# A helical minibinder for a Planctomycetia carrier domain

The target is a carrier domain-containing protein from Planctomycetia.

Target sequence: MRTTDELLEALGNVVRQTFPDRDFPDSVDLDTRAFGDLGLASIDLVVLAERLDAHFGRRLPFGVFLKGLRDRGAEDLSLGDLVAFLQQHAG

Starting binder sequence: SFLDFFEELEEFLEEILEEGLSEEEIEKEIEKKARKYAKEYVKYRRKRRGKKEEETEEEIEKIIESLVSFLSRLFKELLEILKKKKKKNQ

Backbone model:
Amino acid sequence: MRTTDELLEALGNVVRQTFPDRDFPDSVDLDTRAFGDLGLASIDLVVLAERLDAHFGRRLPFGVFLKGLRDRGAEDLSLGDLVAFLQQHAG
Amino acid sequence: SFLDFFEELEEFLEEILEEGLSEEEIEKEIEKKARKYAKEYVKYRRKRRGKKEEETEEEIEKIIESLVSFLSRLFKELLEILKKKKKKNQ
């Protein structure tokens, strides 16, 4: 079982590994926004999700995650949203 | 942007549900759409990297096939979610 801090560190590492040619902040936190702070595009999130499946070695239900964001009209997501999702489905 | 991407995808999936396609036809349409997005991602990625050395054709093919596999699974998941909501709302 992984802690929130461990999942955030893993997520940050996967982001940097997935997009090695981009300038990301040296550190990230649960409030870091994917679009607003990291400058990701929608298709970048899809690629990140694919890499998270590979990292955790399982098929994570990203369809449910994304539909939930869409249903509440979210304009962005935080790394905290992803960590909570990973806590629930990757453990 | 984020909402535009998912709005377009939902419209595509809702059209699929309305067309009365067989399961085989649905799978083919989903794979075709997934491949279109994967190719657009490769173009986007190359523009963003701009002046970097080009990836080999084999490396690009592996990126595309990996994304097609993931996207096809994601789109099928989303289609099932929409199918259930459509039945419930009727």

All structures and binding effects described here are computed predictions, and experiments might show something different.

## The first helix and its surroundings

The first mutant changes binder Phe6 to His, Arg48 to Glu and Leu78 to Lys, and is predicted to bind far more weakly than its parent, the starting design. In the parent, Phe6 rests on target Leu66, Leu78 covers target Gly63, and Arg48 lies against the similarly charged target Arg22. The mutant cannot be placed reliably on the target, so its contacts are unknown. Putting polar or charged groups at two nonpolar contacts is a plausible cause, although no single change can be blamed. The parent is kept.

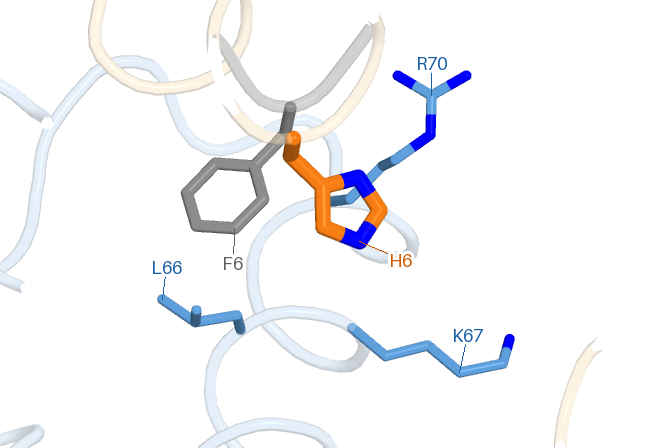
Binder Phe6 to His near target Leu66, Lys67 and Arg70, with the old side chain in gray, the new one in orange and target residues in blue. Only one of the repeated predictions is pictured each time, with dashes for its possible hydrogen bonds; some don't hold up in repeat predictions, and the text doesn't count them.

Changing binder Phe2 to Leu is expected to neither help nor hurt. The aromatic ring lies against target Phe35, Leu45 and Leu69. The smaller leucine keeps Phe35 but otherwise meets target Glu75 and Asp76, while binder Phe6 picks up the contact with Leu69. This redistribution may compensate for the missing ring. The change is not carried forward.

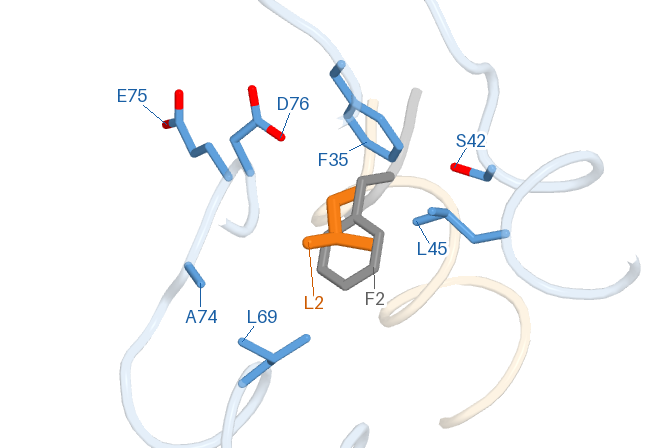
Binder Phe2 to Leu among target Phe35, Leu45, Leu69, Glu75 and Asp76.

In the binder's neighbouring second helix, Arg46 to Gln leaves predicted binding about the same. Neither side chain makes a lasting contact with the target, which probably explains why the charge is dispensable. Elsewhere, binder Leu3 gains contact with target Ala74 and binder Phe70 loses contact with target Phe62. Arg46 stays.

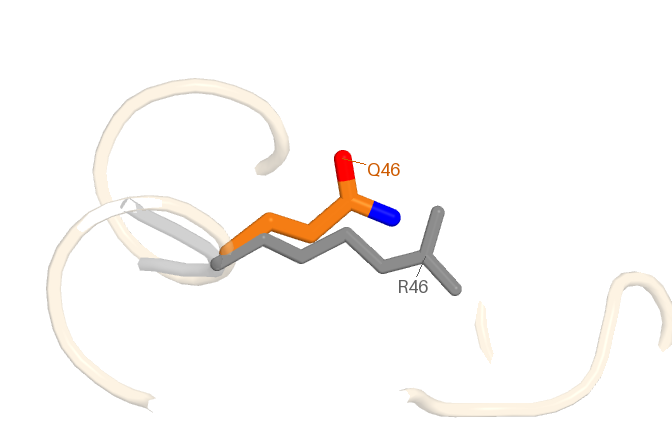
Binder Arg46 to Gln, with no target residue near enough to be drawn.

The mutant with binder Glu10 changed to Tyr is predicted to bind about as well as the parent. Glutamate forms salt bridges with target Lys67 and Arg70. Tyrosine gives these up, but still leans on Arg70 and hydrogen bonds to the backbone of target Leu66 and Lys67. One kind of polar interaction appears to stand in for another, and the parent keeps Glu10.

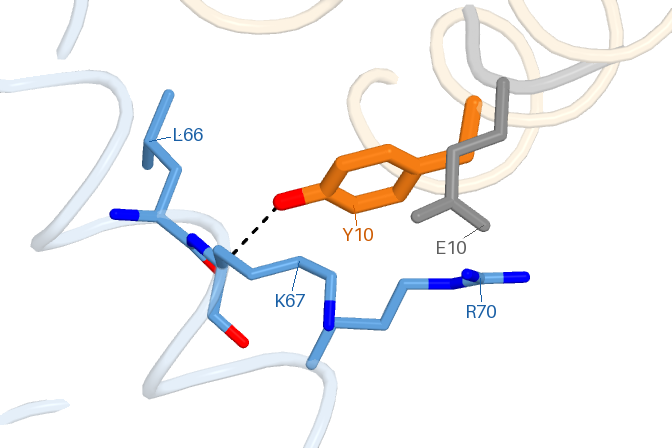
Binder Glu10 to Tyr beside target Leu66, Lys67 and Arg70.

Shortening binder Glu7 to Asp makes no appreciable difference to predicted binding. Glutamate only grazes target Arg70, whereas aspartate forms a salt bridge with it. An ion pair at a protein surface often adds little, because both partners must give up favourable interactions with water, and that may be the case here. The parent is unchanged.

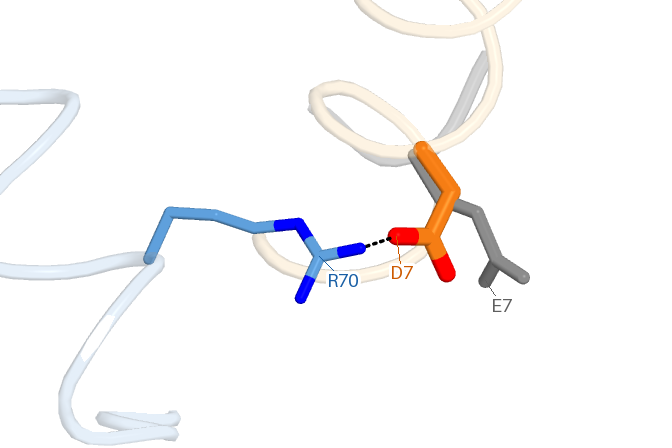
Binder Glu7 to Asp next to target Arg70.

## Charged contacts along the third helix

Binder Arg73 to Tyr is expected to have little effect on binding. Arginine pairs with target Asp53, but also lies against the positively charged target Arg59. Tyrosine keeps the Arg59 contact while removing both the attraction and the repulsion. Hydrogen bonds also appear from binder Tyr44 to target Arg22 and from binder Ser69 to Arg59. The gains and losses seem to cancel, and Arg73 is retained.

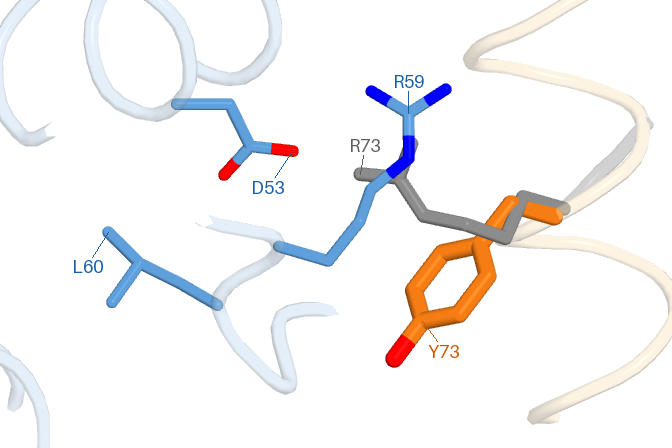
Binder Arg73 to Tyr with target Asp53, Arg59 and Leu60.

With binder Lys85 changed to His, predicted binding again matches the parent's. Lysine forms a salt bridge with target Asp71 while sitting near the like charge of target Lys67. Histidine loses the bridge and only brushes Lys67. Because the target presents both charges here, withdrawing from the pair may cost little. The change is set aside.

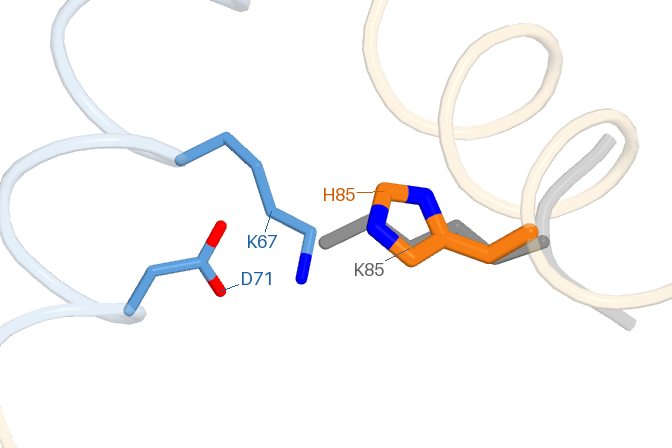
Binder Lys85 to His near target Lys67 and Asp71.

A mutant combining binder Phe2 to Leu, Glu31 to Ala and Lys85 to Arg is predicted to bind much as the parent does. Leu2 again touches target Phe35, Glu75 and Asp76 and gives up target Leu45 and Leu69, with binder Phe6 taking over the latter. Position 31 has no persistent target contact in either form, and Arg85 reproduces lysine's mixed electrostatics. The interface chemistry seems largely conserved, and none of the changes is adopted.

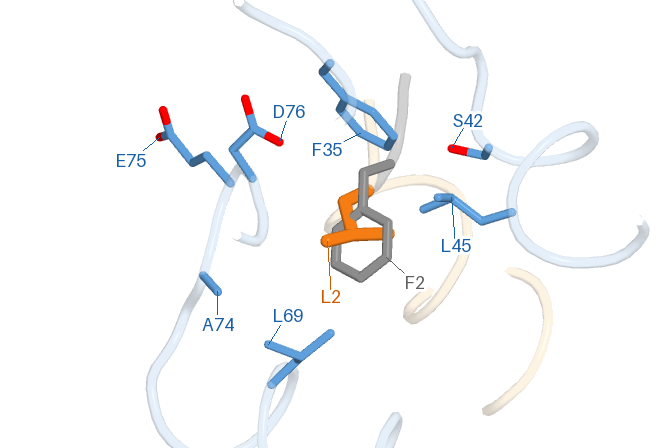
Binder Phe2 to Leu in the combined mutant, with target Phe35, Leu45, Leu69, Glu75 and Asp76.

## The binder's amino terminus and the loop after target Arg70

Changing binder Leu3 to Gln is predicted to improve binding. Leucine makes only glancing contact with target Arg70 and the loop residues Gly73, Ala74 and Glu75. Glutamine hydrogen bonds to the backbone of target Leu69 and Ala74, bonds to Arg70 through both its side chain and its own backbone, and settles against Arg70 and Gly73. Nearby, binder Phe2 exchanges contact with target Leu45 for Arg70, and further away binder Arg49 reaches target Asp21.

Where a helix gives way to a loop, as the target's does here, backbone groups are often left without their usual hydrogen-bond partners. An amide can satisfy them and a hydrocarbon cannot, which is the likely source of the gain. The Gln3 mutant becomes the parent.

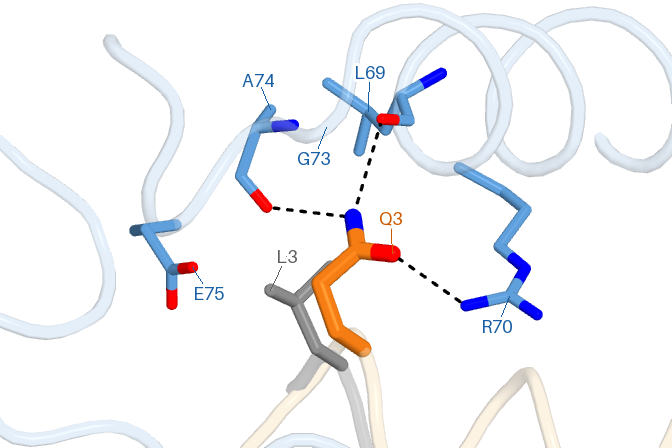
Binder Leu3 to Gln with target Leu69, Arg70, Gly73, Ala74 and Glu75.

On this parent, binder Phe2 to Leu, Glu7 to Lys and Lys85 to Arg together are expected to hurt. Phe2 now touches target Phe35, Leu66, Leu69 and Arg70, and its backbone bonds to target Ser42; Leu2 retains only Phe35. Lys7 loses glutamate's faint contact with Arg70, and the backbone of binder Gln3 no longer bonds to that residue. Arg85 behaves like lysine. A positive charge near Arg70 and thinner packing beside Gln3 may both contribute, but their effects cannot be separated. The parent stands.

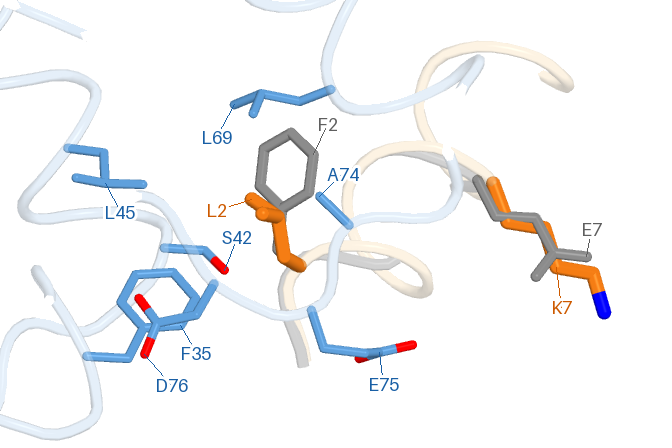
Binder Phe2 to Leu and Glu7 to Lys, with target residues including Phe35, Ser42, Leu45 and Leu69.

When binder Phe2 to Leu comes with Glu55 to Leu and Ser66 to Arg, predicted binding is about level with the parent's. Leu2 again keeps only target Phe35, and binder Gln3 loses part of its hold on target Leu69 and Arg70. Position 55, in a loop, does not steadily engage the target before or after. Arg66 replaces serine's hydrogen bond to target Glu50 with a salt bridge, though it approaches target Arg51, and binder Arg48 pairs with target Asp21. These gains may offset the losses at the amino terminus. The mutant is not kept.

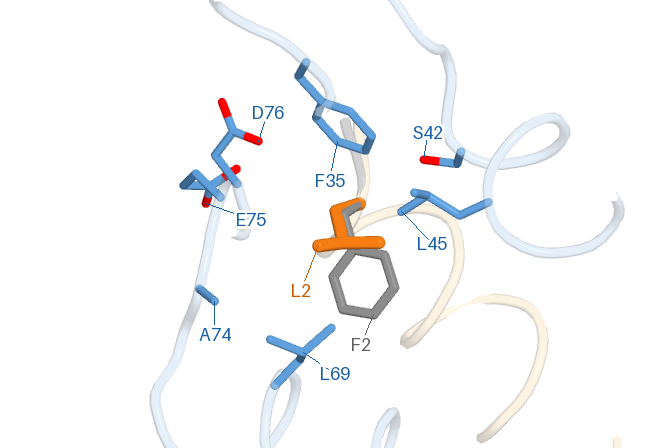
Binder Phe2 to Leu shown with target Phe35, Ser42, Leu45, Leu69 and Ala74 through Asp76.

## The central face, from target Val46 to Leu66

Binder Phe6 to Leu, Glu77 to Gln and Lys85 to Arg are jointly expected to leave binding much as it is. Leu6 keeps the ring's contacts with target Leu66 and Arg70 and trades target Lys67 for Leu69. Gln77 still lies over target Pro61 and Gly63 and bonds to the Gly63 backbone, though no longer to that of target Val64. Arg85 preserves the bridge to target Asp71. Each replacement seems to retain enough of the original chemistry, but none is carried forward.

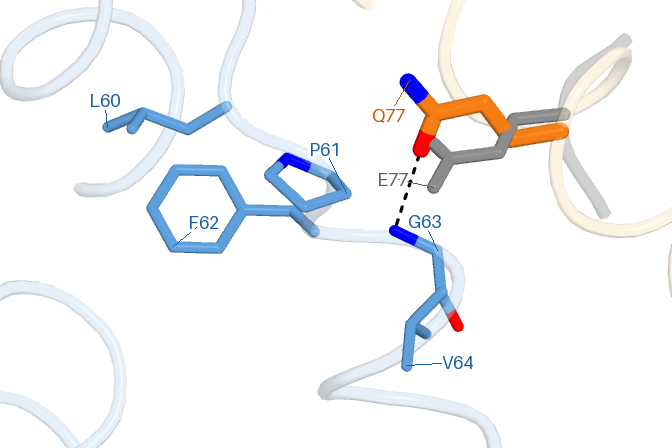
Binder Glu77 to Gln beside target Leu60, Pro61, Phe62, Gly63 and Val64.

The combination of binder Ser66 to Arg, Leu74 to Ala and Glu77 to Gln is predicted to impair binding severely. Leu74 sits against the hydrophobic target residues Phe62 and Leu66, whereas alanine reaches neither and only skims target Gly63. Arg66 bridges to target Glu50 and Gln77 keeps its bond to Gly63, as they do in the earlier neutral mutants. Binder Gln3 also loses contacts with target Leu69 and Arg70. Lost nonpolar bulk at position 74 is the likeliest cause, although that change is not tested alone. The parent is retained.

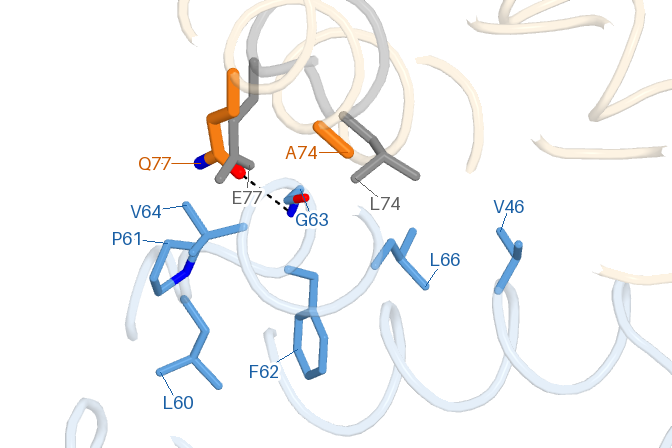
Binder Glu77 to Gln and Leu74 to Ala, with target Val46, Pro61, Phe62, Gly63 and Leu66.

With binder Phe70 changed to Glu, the mutant is predicted to bind far more weakly. The ring spreads across target Val46, Ala49, Glu50 and Asp53. Glutamate touches only Glu50, bringing one negative charge up to another, and contacts made by binder Phe2, Gln3 and Phe5 also lapse. The penalty probably combines lost packing with repulsion. Acidic residues have nonpolar stems, so a patch that includes them can still suit an aromatic ring. Phe70 stays.

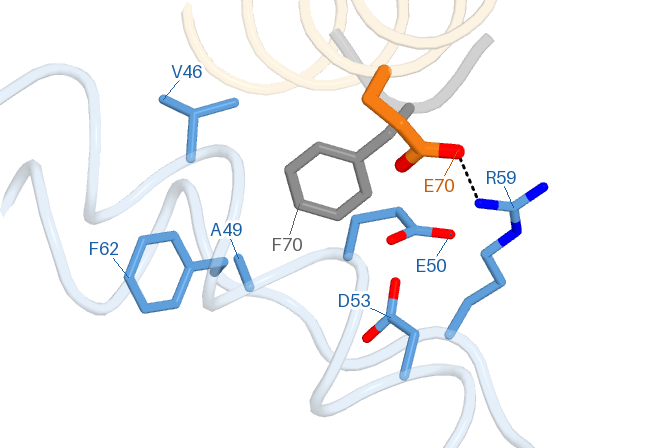
Binder Phe70 to Glu among target Val46, Ala49, Glu50, Asp53, Arg59 and Phe62.

## The length of the third helix and its neighbours

Made alone, binder Lys85 to Arg is predicted to be neutral for binding. Arginine keeps the salt bridge to target Asp71 and now rests against target Lys67, whose charge still opposes its own. The balance of attraction and repulsion appears little altered, and the parent keeps lysine.

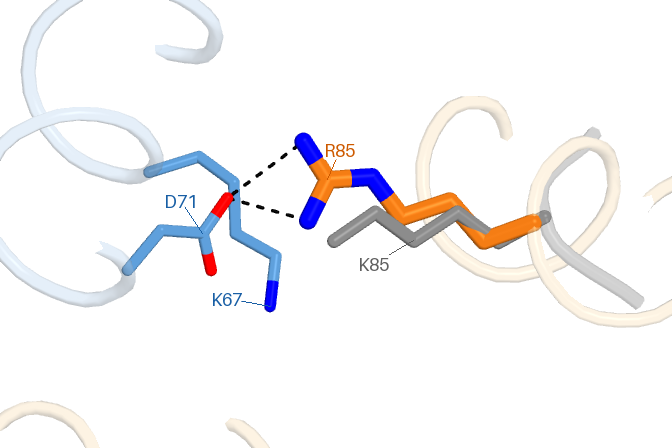
Binder Lys85 to Arg with target Lys67 and Asp71.

Changing binder Ser66 to Arg, Leu71 to Met and Leu78 to Ile is expected to help. Where serine offers a hydrogen bond, Arg66 lies along target Glu50 and forms a salt bridge with it, despite the nearby target Arg51. Met71 keeps the contact with target Val46, and Ile78 the one with target Gly63. Binder Leu67 also reaches Glu50 and binder Arg48 pairs with target Asp21, while binder Gln3 and Glu77 lose some contacts.

Arg66 has already appeared in mutants with no predicted gain, so its salt bridge cannot simply take the credit. The new nonpolar side chains may fit better, but their unchanged partners do not show this. All three changes enter the parent.

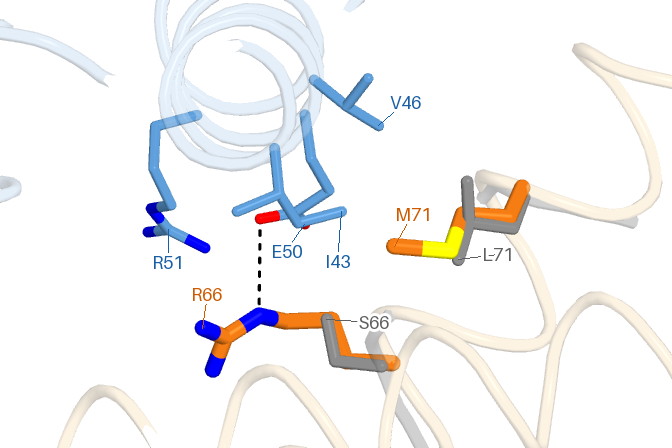
Binder Ser66 to Arg and Leu71 to Met, with target Ile43, Val46, Glu50 and Arg51.

Binder Phe6 to Leu, Arg66 back to Ser and Lys85 to Glu give a mutant predicted to bind about as tightly as this new parent. Leu6 again exchanges target Lys67 for Leu69, and Ser66 returns to hydrogen bonding with target Glu50. Glu85 reverses lysine's relationships, pairing with target Lys67 and facing the like charge of target Asp71. The result suggests that Arg66 is not essential, although the other changes could mask its loss. The parent remains.

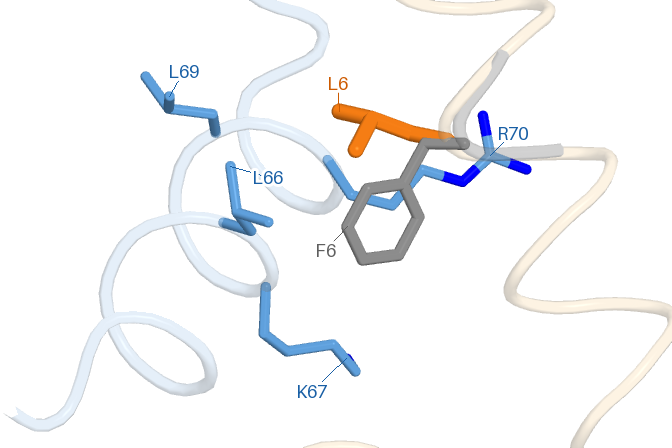
Binder Phe6 to Leu near target Leu66, Lys67, Leu69 and Arg70.

## The interface as a whole

The best design carries Leu3 to Gln, Ser66 to Arg, Leu71 to Met and Leu78 to Ile. It is predicted to bind far more tightly than the starting design, and its interface is modelled with confidence.

Final binder sequence: SFQDFFEELEEFLEEILEEGLSEEEIEKEIEKKARKYAKEYVKYRRKRRGKKEEETEEEIEKIIERLVSFMSRLFKEILEILKKKKKKNQ

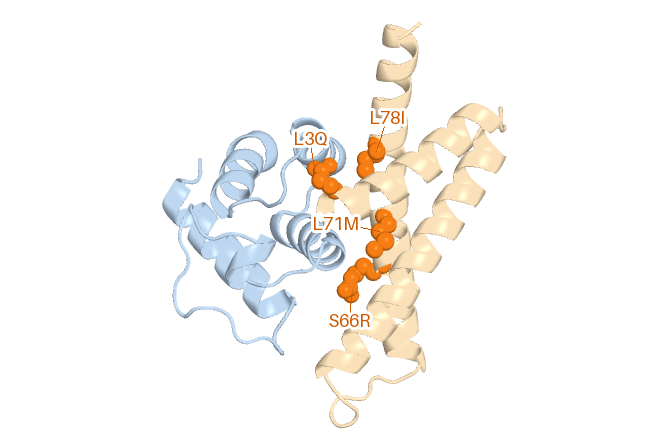
The whole final complex, with the target in pale blue, the binder in pale orange and the side chains that differ from the start as orange spheres.

The predictions favor a binder that covers the target's central face with substantial nonpolar side chains. The clearest case is binder Phe70, over target Val46 and Ala49. Binder Leu74, against target Phe62 and Leu66, probably matters as well. Binder Phe5, Tyr41, Tyr44, Leu67 and Met71 extend the cover across target Ile43, Val46 and Val47, while binder Ile78 rests on target Gly63. Binder positions 2 and 6 suit phenylalanine and can accept leucine, though Leu2 loses contacts when Gln3 is present.

At the edge, the predictions favor glutamine at binder position 3, where it can hydrogen bond to target Arg70 and the surrounding backbone. Binder position 66 accepts arginine or serine as a partner for target Glu50, and position 77 accepts glutamate or glutamine against the backbone of target Gly63. The salt bridges at binder positions 10, 73 and 85 appear replaceable.

The change most clearly disfavored is an acid at binder position 70. On the less direct evidence of combined changes, the predictions also argue against shrinking Leu74, making positions 6 and 78 polar while reversing the charge at 48, and pairing a lysine at position 7 with a smaller side chain at position 2.